Q: What chemical problem does this site pose for a nanobody?

A: The target is FlgB, a flagellar basal body rod protein from Paracoccaceae. The site is mostly helical and mixes aliphatic and aromatic side chains with polar and acidic ones. A binder has to cover the oily surface without burying polar groups unpartnered.

Q: These are the starting sequences, numbered sequentially along each chain rather than by an antibody scheme.

Target: MFQSLDILRMAQAYATHAATRQQAIAQNVANADTPGYRARDAVPFSDYWQAVQRGDPDTQAMIRADATPVTMAPDGNTVSLEFEMMRGVEARQQHETALGIYSMTRDLMRAVIGR

Nanobody: QVQLVESGGGLVQAGGSLRLSCAASGRILRINAMGWYRQAPGKQRELVAAILSDGVTAYGDFVKGRFTISRGNAKNTVYLQMNSLSVEDTAVYYCAAVAMVRGGGGPGDPYKGNYWGQGTQVTVSS

The predicted pose of the binder on its target:
């Protein structure tokens, strides 16, 4: 009955990770002029997914400052609005990929459960 | 337009191994995910394995460590290594992909699509 649960859990985690990235991107953009602000992103999805599989309840703590900033202003700010736009595209693509996996799988799971 | 072509299916004795491959072609900007589904006679199509563009993999519970999905050296190719096969693994195996593709340059281009292959038969004899 639940033969695809691990794959659906992965797709759900991938969508959640994308949403976390979008939240971080919004904070970066809001702080593009804040002295000393360091742009942040979610940790790599592989790390996030391992935490989800372990049942880690605090997945919000998986947002961290960029290890290798693309730029640094004289005041220490590392936000590049062009780079944040690229991140936004990537995060949206990640989210839509998760929806694609879910859509293709969900129709099959409906039939398995029966009614 | 994306085409998925499966190969490697066939007849194998129980306990044996088989390696399926799937090659994606077309005006592909990016493959975001690829995977394998299967459908046995009289049964519903079920998810076997998936691999994301960053390399993260997941499997159906029935796989129980017997199958491995991997990316090939060739561009846009995935494999399914199937070991310890039993008669319950007899099915048509379908490749699937979530991809960004390029059209003719109009509005909504590039666009995302979900794609299926035509399937390859795997038959496990006892």
């Amino acid at each position: 009955m639940f033969q695809s649960l691990d794959i659906l859990r992965m797709a759900q985690a991938y969508a959640t990770h994308a949403a976390t990235r979008q939240q971080a991107i919004a904070q970066n953009v809001a702080n593009a002029d804040t002295p000393g602000y360091r742009a942040r992103d979610a940790v790599p999805f592989s790390d996030y997914w391992q935490a989800v599989q372990r049942g880690d309840p605090d997945t919000q703590a998986m947002i961290r400052a960029d290890a290798t900033p693309v730029t640094m202003a004289p005041d220490g700010n590392t936000v590049s609005l062009e780079f944040e736009m690229m991140r936004g595209v990537e995060a949206r693509q990640q989210h839509e990929t998760a929806l694609g996996i879910y859509s293709m799988t969900r129709d099959l799971m409906r039939a398995v459960i029966g009614r | 337009q994306v085409q998925l072509v499966e190969s490697g299916g066939g007849l194998v004795q129980a306990g044996g191994s088989l390696r399926l491959s799937c090659a994606a072609s077309g005006r592909i900007l990016r493959i975001n995910a690829m995977g394998w589904y299967r459908q046995a006679p009289g049964k519903q199509r079920e998810l076997v394995a998936a691999i994301l563009s960053d390399g993260v993999t997941a499997y159906g519970d029935f796989v129980k460590g017997r199958f491995t999905i991997s990316r090939g050296n060739a561009k846009n190719t995935v494999y399914l290594q199937m070991n310890s096969l039993s008669v319950e693994d007899t099915a048509v195996y379908y490749c699937a992909a979530v991809a960004m593709v390029r059209g003719g340059g109009g509005p909504g281009d590039p666009y995302k699509g979900n794609y299926w292959g035509q399937g390859t038969q795997v038959t496990v004899s006892s």

What kind of evidence do we have?

A: All structures and binding effects here are computed, not measured in a laboratory. Each candidate is compared with the working design, the best so far.

Q: What does N32Y+A33I do in CDR1?

A: It is predicted to weaken binding greatly. Binder Asn32 hydrogen-bonds to target Thr97, and binder Ala33 rests against target Ile101. After the swaps, the nanobody cannot be placed reliably. Crowding or the missing amide could be responsible, but the two swaps cannot be separated.

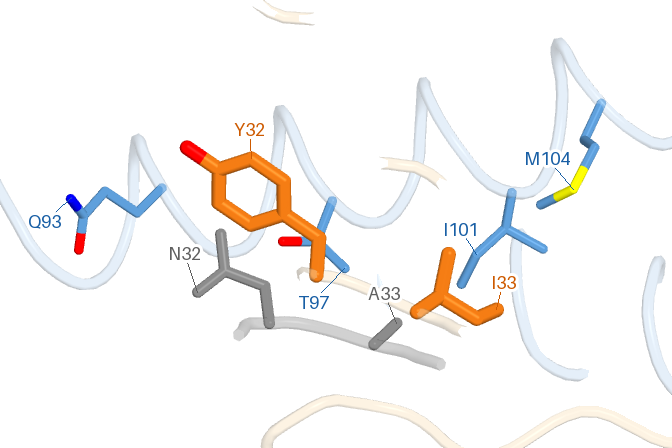
N32Y+A33I is shown with old side chains in gray, new ones in orange, and target Gln93, Thr97, Ile101 and Met104 in blue. In every panel, a dashed line is a polar contact in that particular model; the text follows the consensus of the predictions, so the two can differ.

Q: And T57Y in CDR2?

A: Predicted binding is essentially unchanged, so threonine stays. Both side chains only graze target Met10 and Trp49, and the ring adds no packing. Elsewhere, contacts with target Ser4 and Asp6 drop away.

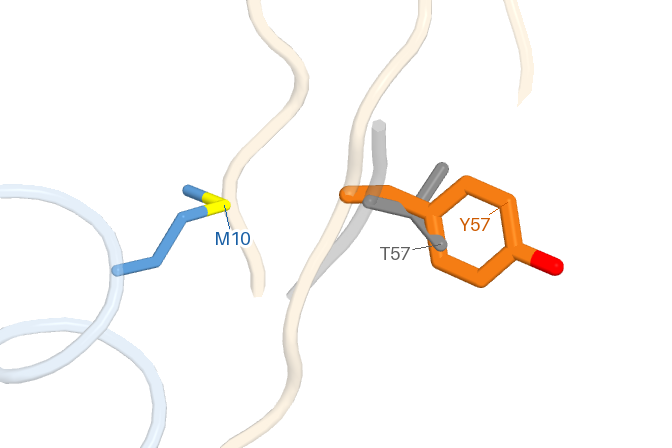
T57Y is shown beside target Met10.

Q: How does V98S fare in CDR3?

A: It comes out far behind in the prediction. Binder Val98 lies against target Gly100, whereas the serine candidate has no dependable bound model. Glycine leaves the helix backbone exposed, and a small polar side chain probably covers it poorly.

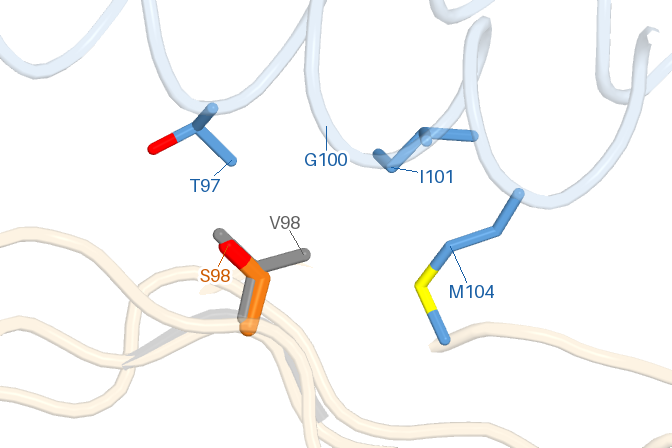
V98S is overlaid on the earlier design's pose, with target Thr97, Gly100, Ile101 and Met104.

Q: What about R30F+Y59K?

A: This is a poorer predicted binder. Binder Arg30 only brushes target Gln93, as binder Tyr59 does target Asp6 and Ile7. The candidate's placement is uncertain, and such faint contacts do not explain the setback.

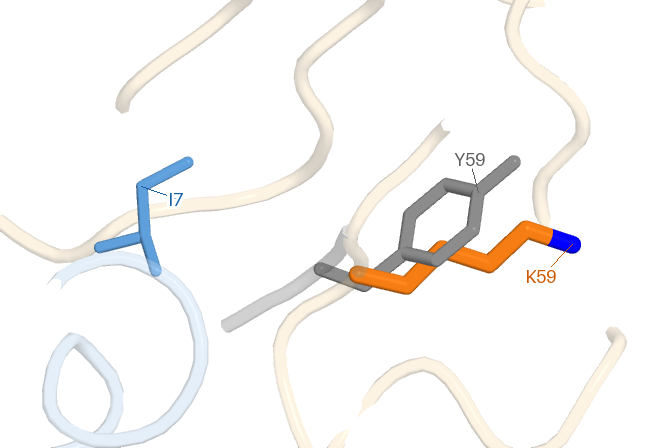
Y59K appears next to target Ile7.

Q: What happens with K112I in CDR3?

A: It is predicted to improve binding and becomes the working design. The lysine packs against target Glu96, while isoleucine reaches target Gln93 too. Binder Tyr37 and Met100 gain packing with target Thr105 and Gln93 respectively, though contacts with target Ser4 and Val112 are lost. Fitting against the carbon stems of polar residues may matter more here than matching charge.

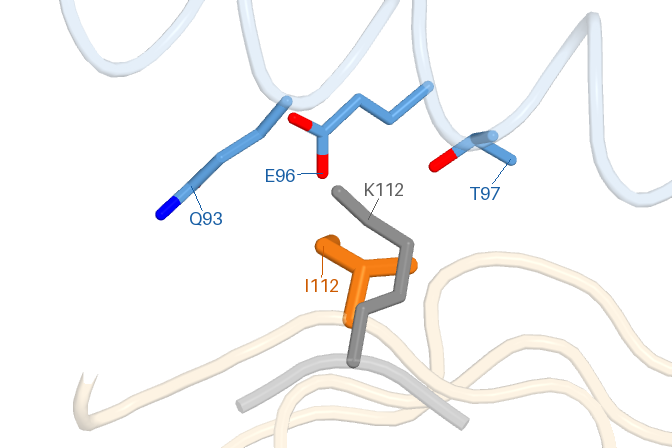
K112I is drawn with target Gln93, Glu96 and Thr97.

Q: And Y59R+N114D?

A: The pair is predicted to impair binding. Binder Arg59 remains peripheral, skimming target Ser4 and Asp6. Binder Asn114 touches target Gly100 and Met104, but aspartate keeps only the methionine. Packing on target Thr105 also goes, while a contact with target Val112 returns. A charge beside nonpolar surface may be costly, although neither swap is isolated.

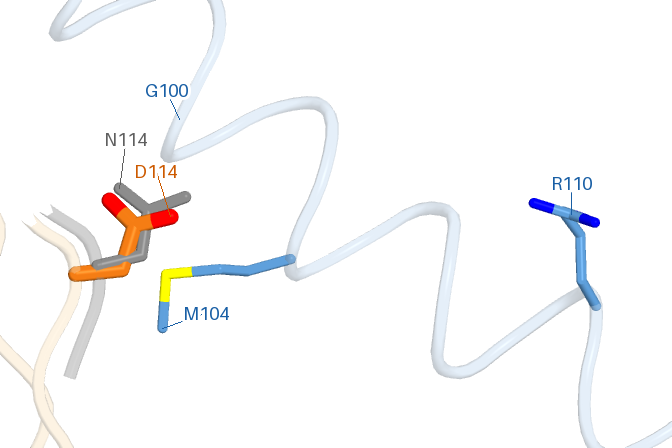
N114D is shown with target Gly100, Met104 and Arg110.

Q: What does V98I+I112P give?

A: It comes out level in the prediction and is not adopted. Binder Ile98 keeps valine's contacts with target Thr97, Gly100 and Ile101 and adds Met104. Binder Pro112 retains target Glu96 but loses Gln93, as does binder Met100. A gain and a loss may be cancelling.

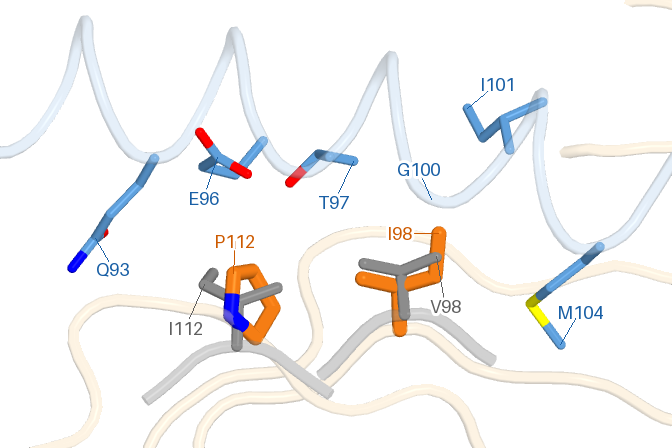
V98I+I112P appears with target Gln93, Glu96, Thr97, Gly100, Ile101 and Met104.

Q: How about Y59R+A97S?

A: Predicted binding hardly moves, and the working design stands. Binder Arg59 merely grazes target Asp6, and binder residue 97 gives up a faint touch on target Met104. This hints that N114D is the liability in Y59R+N114D, without proving it.

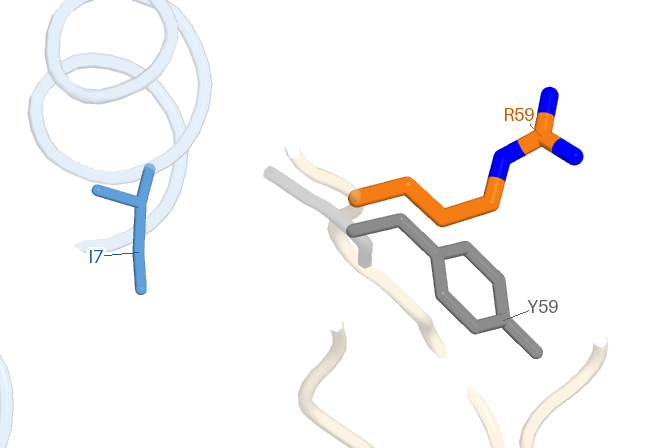
Y59R is drawn near target Ile7.

Q: What comes of N32S+A33T?

A: This candidate is a much poorer predicted binder. The original residues meet target Thr97 and Ile101, but their replacements yield no trustworthy complex. Serine may be too short for the hydrogen bond, or branched threonine too large for alanine's space.

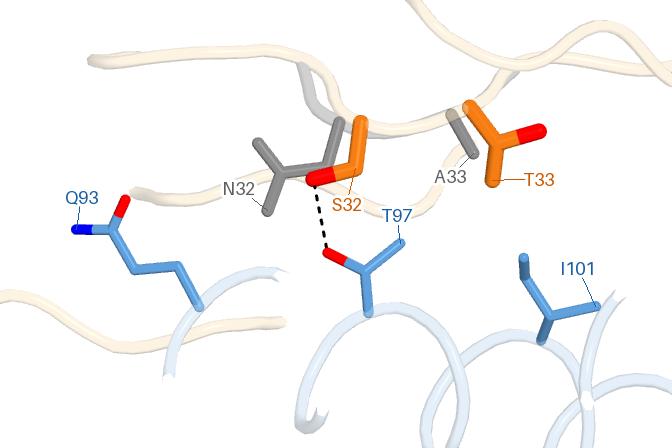
N32S+A33T is shown with target Gln93, Thr97 and Ile101.

Q: And T57A+M100L?

A: It comes out ahead in the prediction, and both swaps are carried forward. Binder residue 57 still skims target Met10 and Trp49, and binder Leu100 meets target Gln93 as methionine does. Binder Ile112 loses its contact with that glutamine. The contacts do not account for the gain.

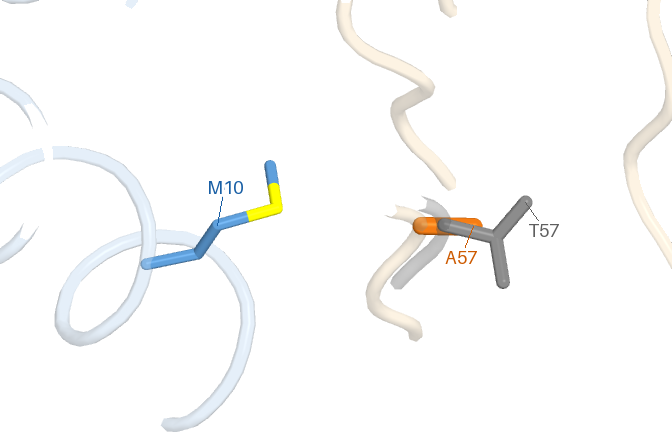
T57A appears beside target Met10.

Q: What does L52Y do in CDR2?

A: It is predicted to impair binding severely. Binder Leu52 nestles among target Met10, Tyr14 and Phe45, while tyrosine leaves the binding mode unresolved. This hydrophobic cluster probably cannot accommodate a longer, rigid side chain tipped with a hydroxyl.

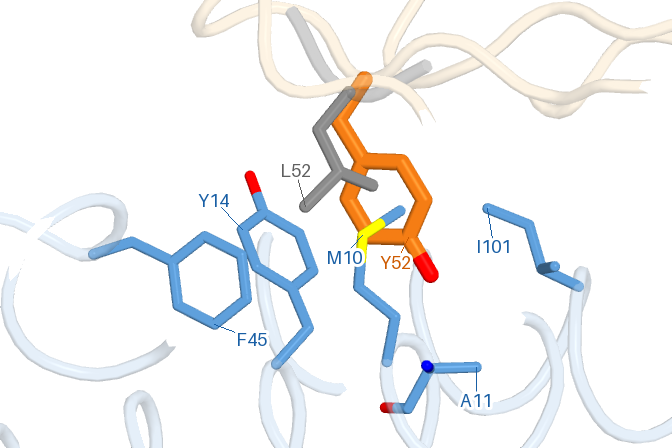
L52Y is drawn among target Met10, Ala11, Tyr14, Phe45 and Ile101.

Q: How does A57M+A58P compare?

A: It comes out behind in the prediction. Binder Met57 finds no lasting contact. Binder Ala58 touches target Asp6, Ile7 and Met10, and proline loses the aspartate. Binder Leu52 also slips from target Phe45, and binder Val56 from target Met10. The loop seems to shift, and new contacts, including a hydrogen bond from binder Asp54 to target Tyr14, apparently do not compensate.

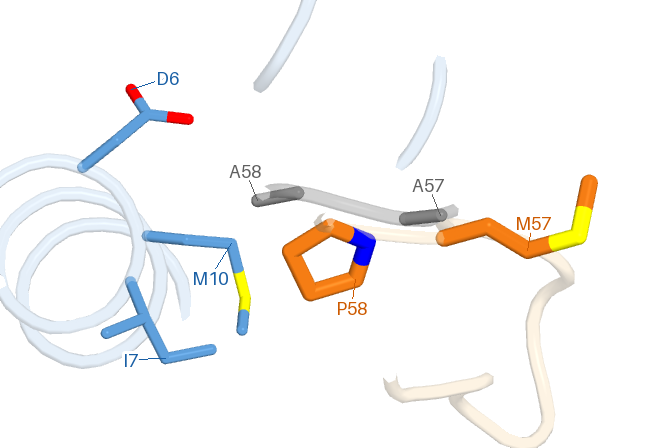
A57M+A58P is shown with target Asp6, Ile7 and Met10.

Q: What about D54E+V98I?

A: Together they are predicted to strengthen binding, and both enter the working design. Binder Asp54 only brushes target Phe45 and Ser46, whereas the longer glutamate packs against target Tyr14 and hydrogen-bonds to it. Binder Ile98 again adds target Met104, along with Ile101, which binder Ala33 releases. Extra reach plausibly helps at both positions, but neither earns the credit alone.

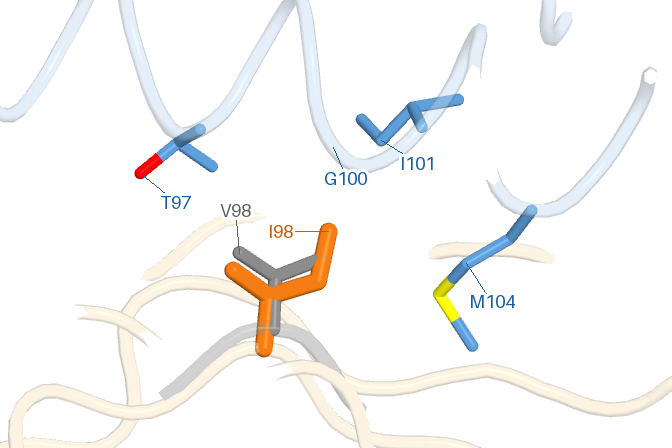
V98I appears with target Thr97, Gly100, Ile101 and Met104.

Q: And P110T+N114Q?

A: The prediction shows no real difference, so neither is kept. Binder residue 110 has no persistent target contact in either form, and binder Gln114 lies against target Met104 just as asparagine does. Either neutral amide seems acceptable.

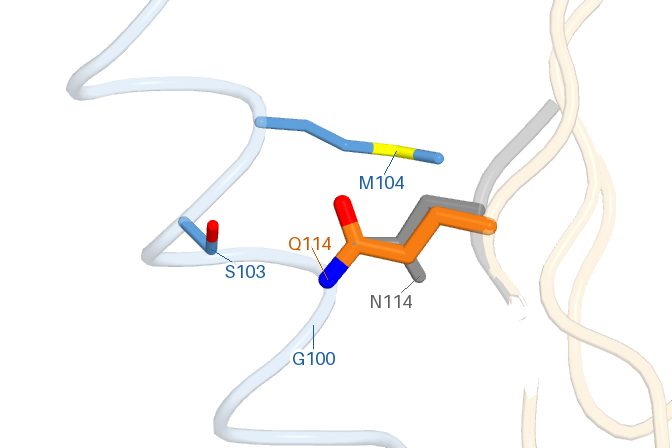
N114Q is drawn with target Gly100, Ser103 and Met104.

Q: What is the effect of V56F?

A: It is predicted to weaken binding sharply. Binder Val56 fits between target Met10, Phe45, Ser46 and Trp49. Phenylalanine loses the methionine, and binder Leu52 loses target Phe45. Despite its aromatic neighbours, the ring appears too bulky to preserve the shared packing.

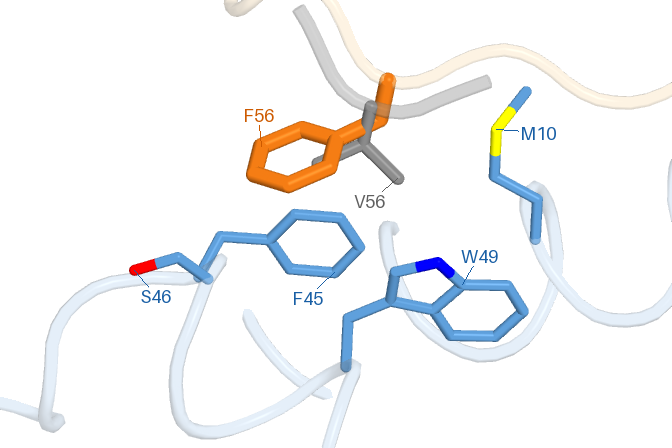
V56F is shown among target Met10, Phe45, Ser46 and Trp49.

Q: How does N32A+V56L fare?

A: It comes out far behind in the prediction. Binder Ala32 still touches target Thr97 but cannot make asparagine's side-chain hydrogen bond, and binder Leu56 loses target Met10. Binder Tyr37 gains a hydrogen bond to target Thr105, while binder Leu47 leaves target Leu108. Either swap, or both, could do the damage.

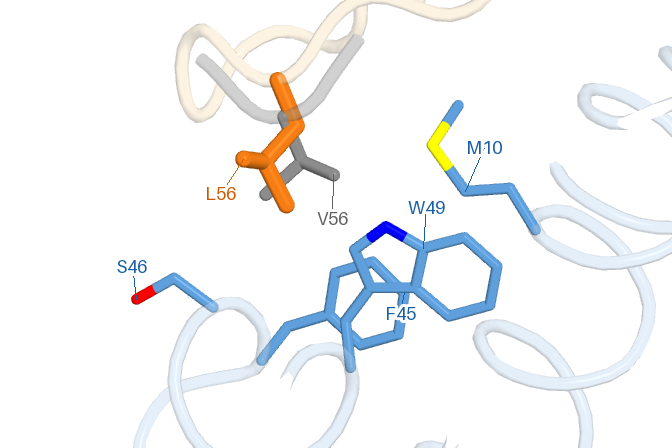
V56L appears among target Met10, Phe45, Ser46 and Trp49.

Q: Which design is best overall?

A: The one carrying D54E+T57A+V98I+M100L+K112I. It is a far better predicted binder than the start, with a confidently modelled interface.

Final sequence: QVQLVESGGGLVQAGGSLRLSCAASGRILRINAMGWYRQAPGKQRELVAAILSEGVAAYGDFVKGRFTISRGNAKNTVYLQMNSLSVEDTAVYYCAAIALVRGGGGPGDPYIGNYWGQGTQVTVSS

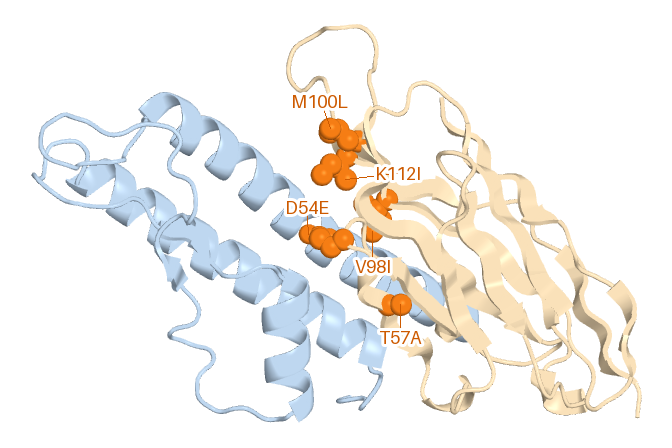
The whole complex shows the target in pale blue, the binder in pale orange, and the changed side chains as orange spheres.

Q: What does this target want from a binder?

A: The predictions favor closely fitted aliphatic side chains. Binder Leu52, Val56 and Ala58 cover the patch formed by target Ile7, Met10, Tyr14, Phe45 and Trp49. Binder Ile98 covers target Gly100 and its neighbours, and binder Ile112 lies along target Gln93 and Glu96. The binder's framework residues Tyr37, Arg45, Leu47 and Trp116 extend the interface over target Met104 and Leu108, though no swap tests them.

The favored design also pairs polar groups: binder Asn32 hydrogen-bonds to target Thr97, binder Glu54 to target Tyr14, and binder Arg30 to target Gln93. Evidence for their value comes only from paired swaps.

In the binder, the predictions argue against aromatic rings at 52 and 56 and a small polar residue at 98. Less directly, they discourage changing the Asn32 and Ala33 pair or placing proline at 58 or aspartate at 114. Positions 57 and 110, which have little contact with the target, appear more forgiving.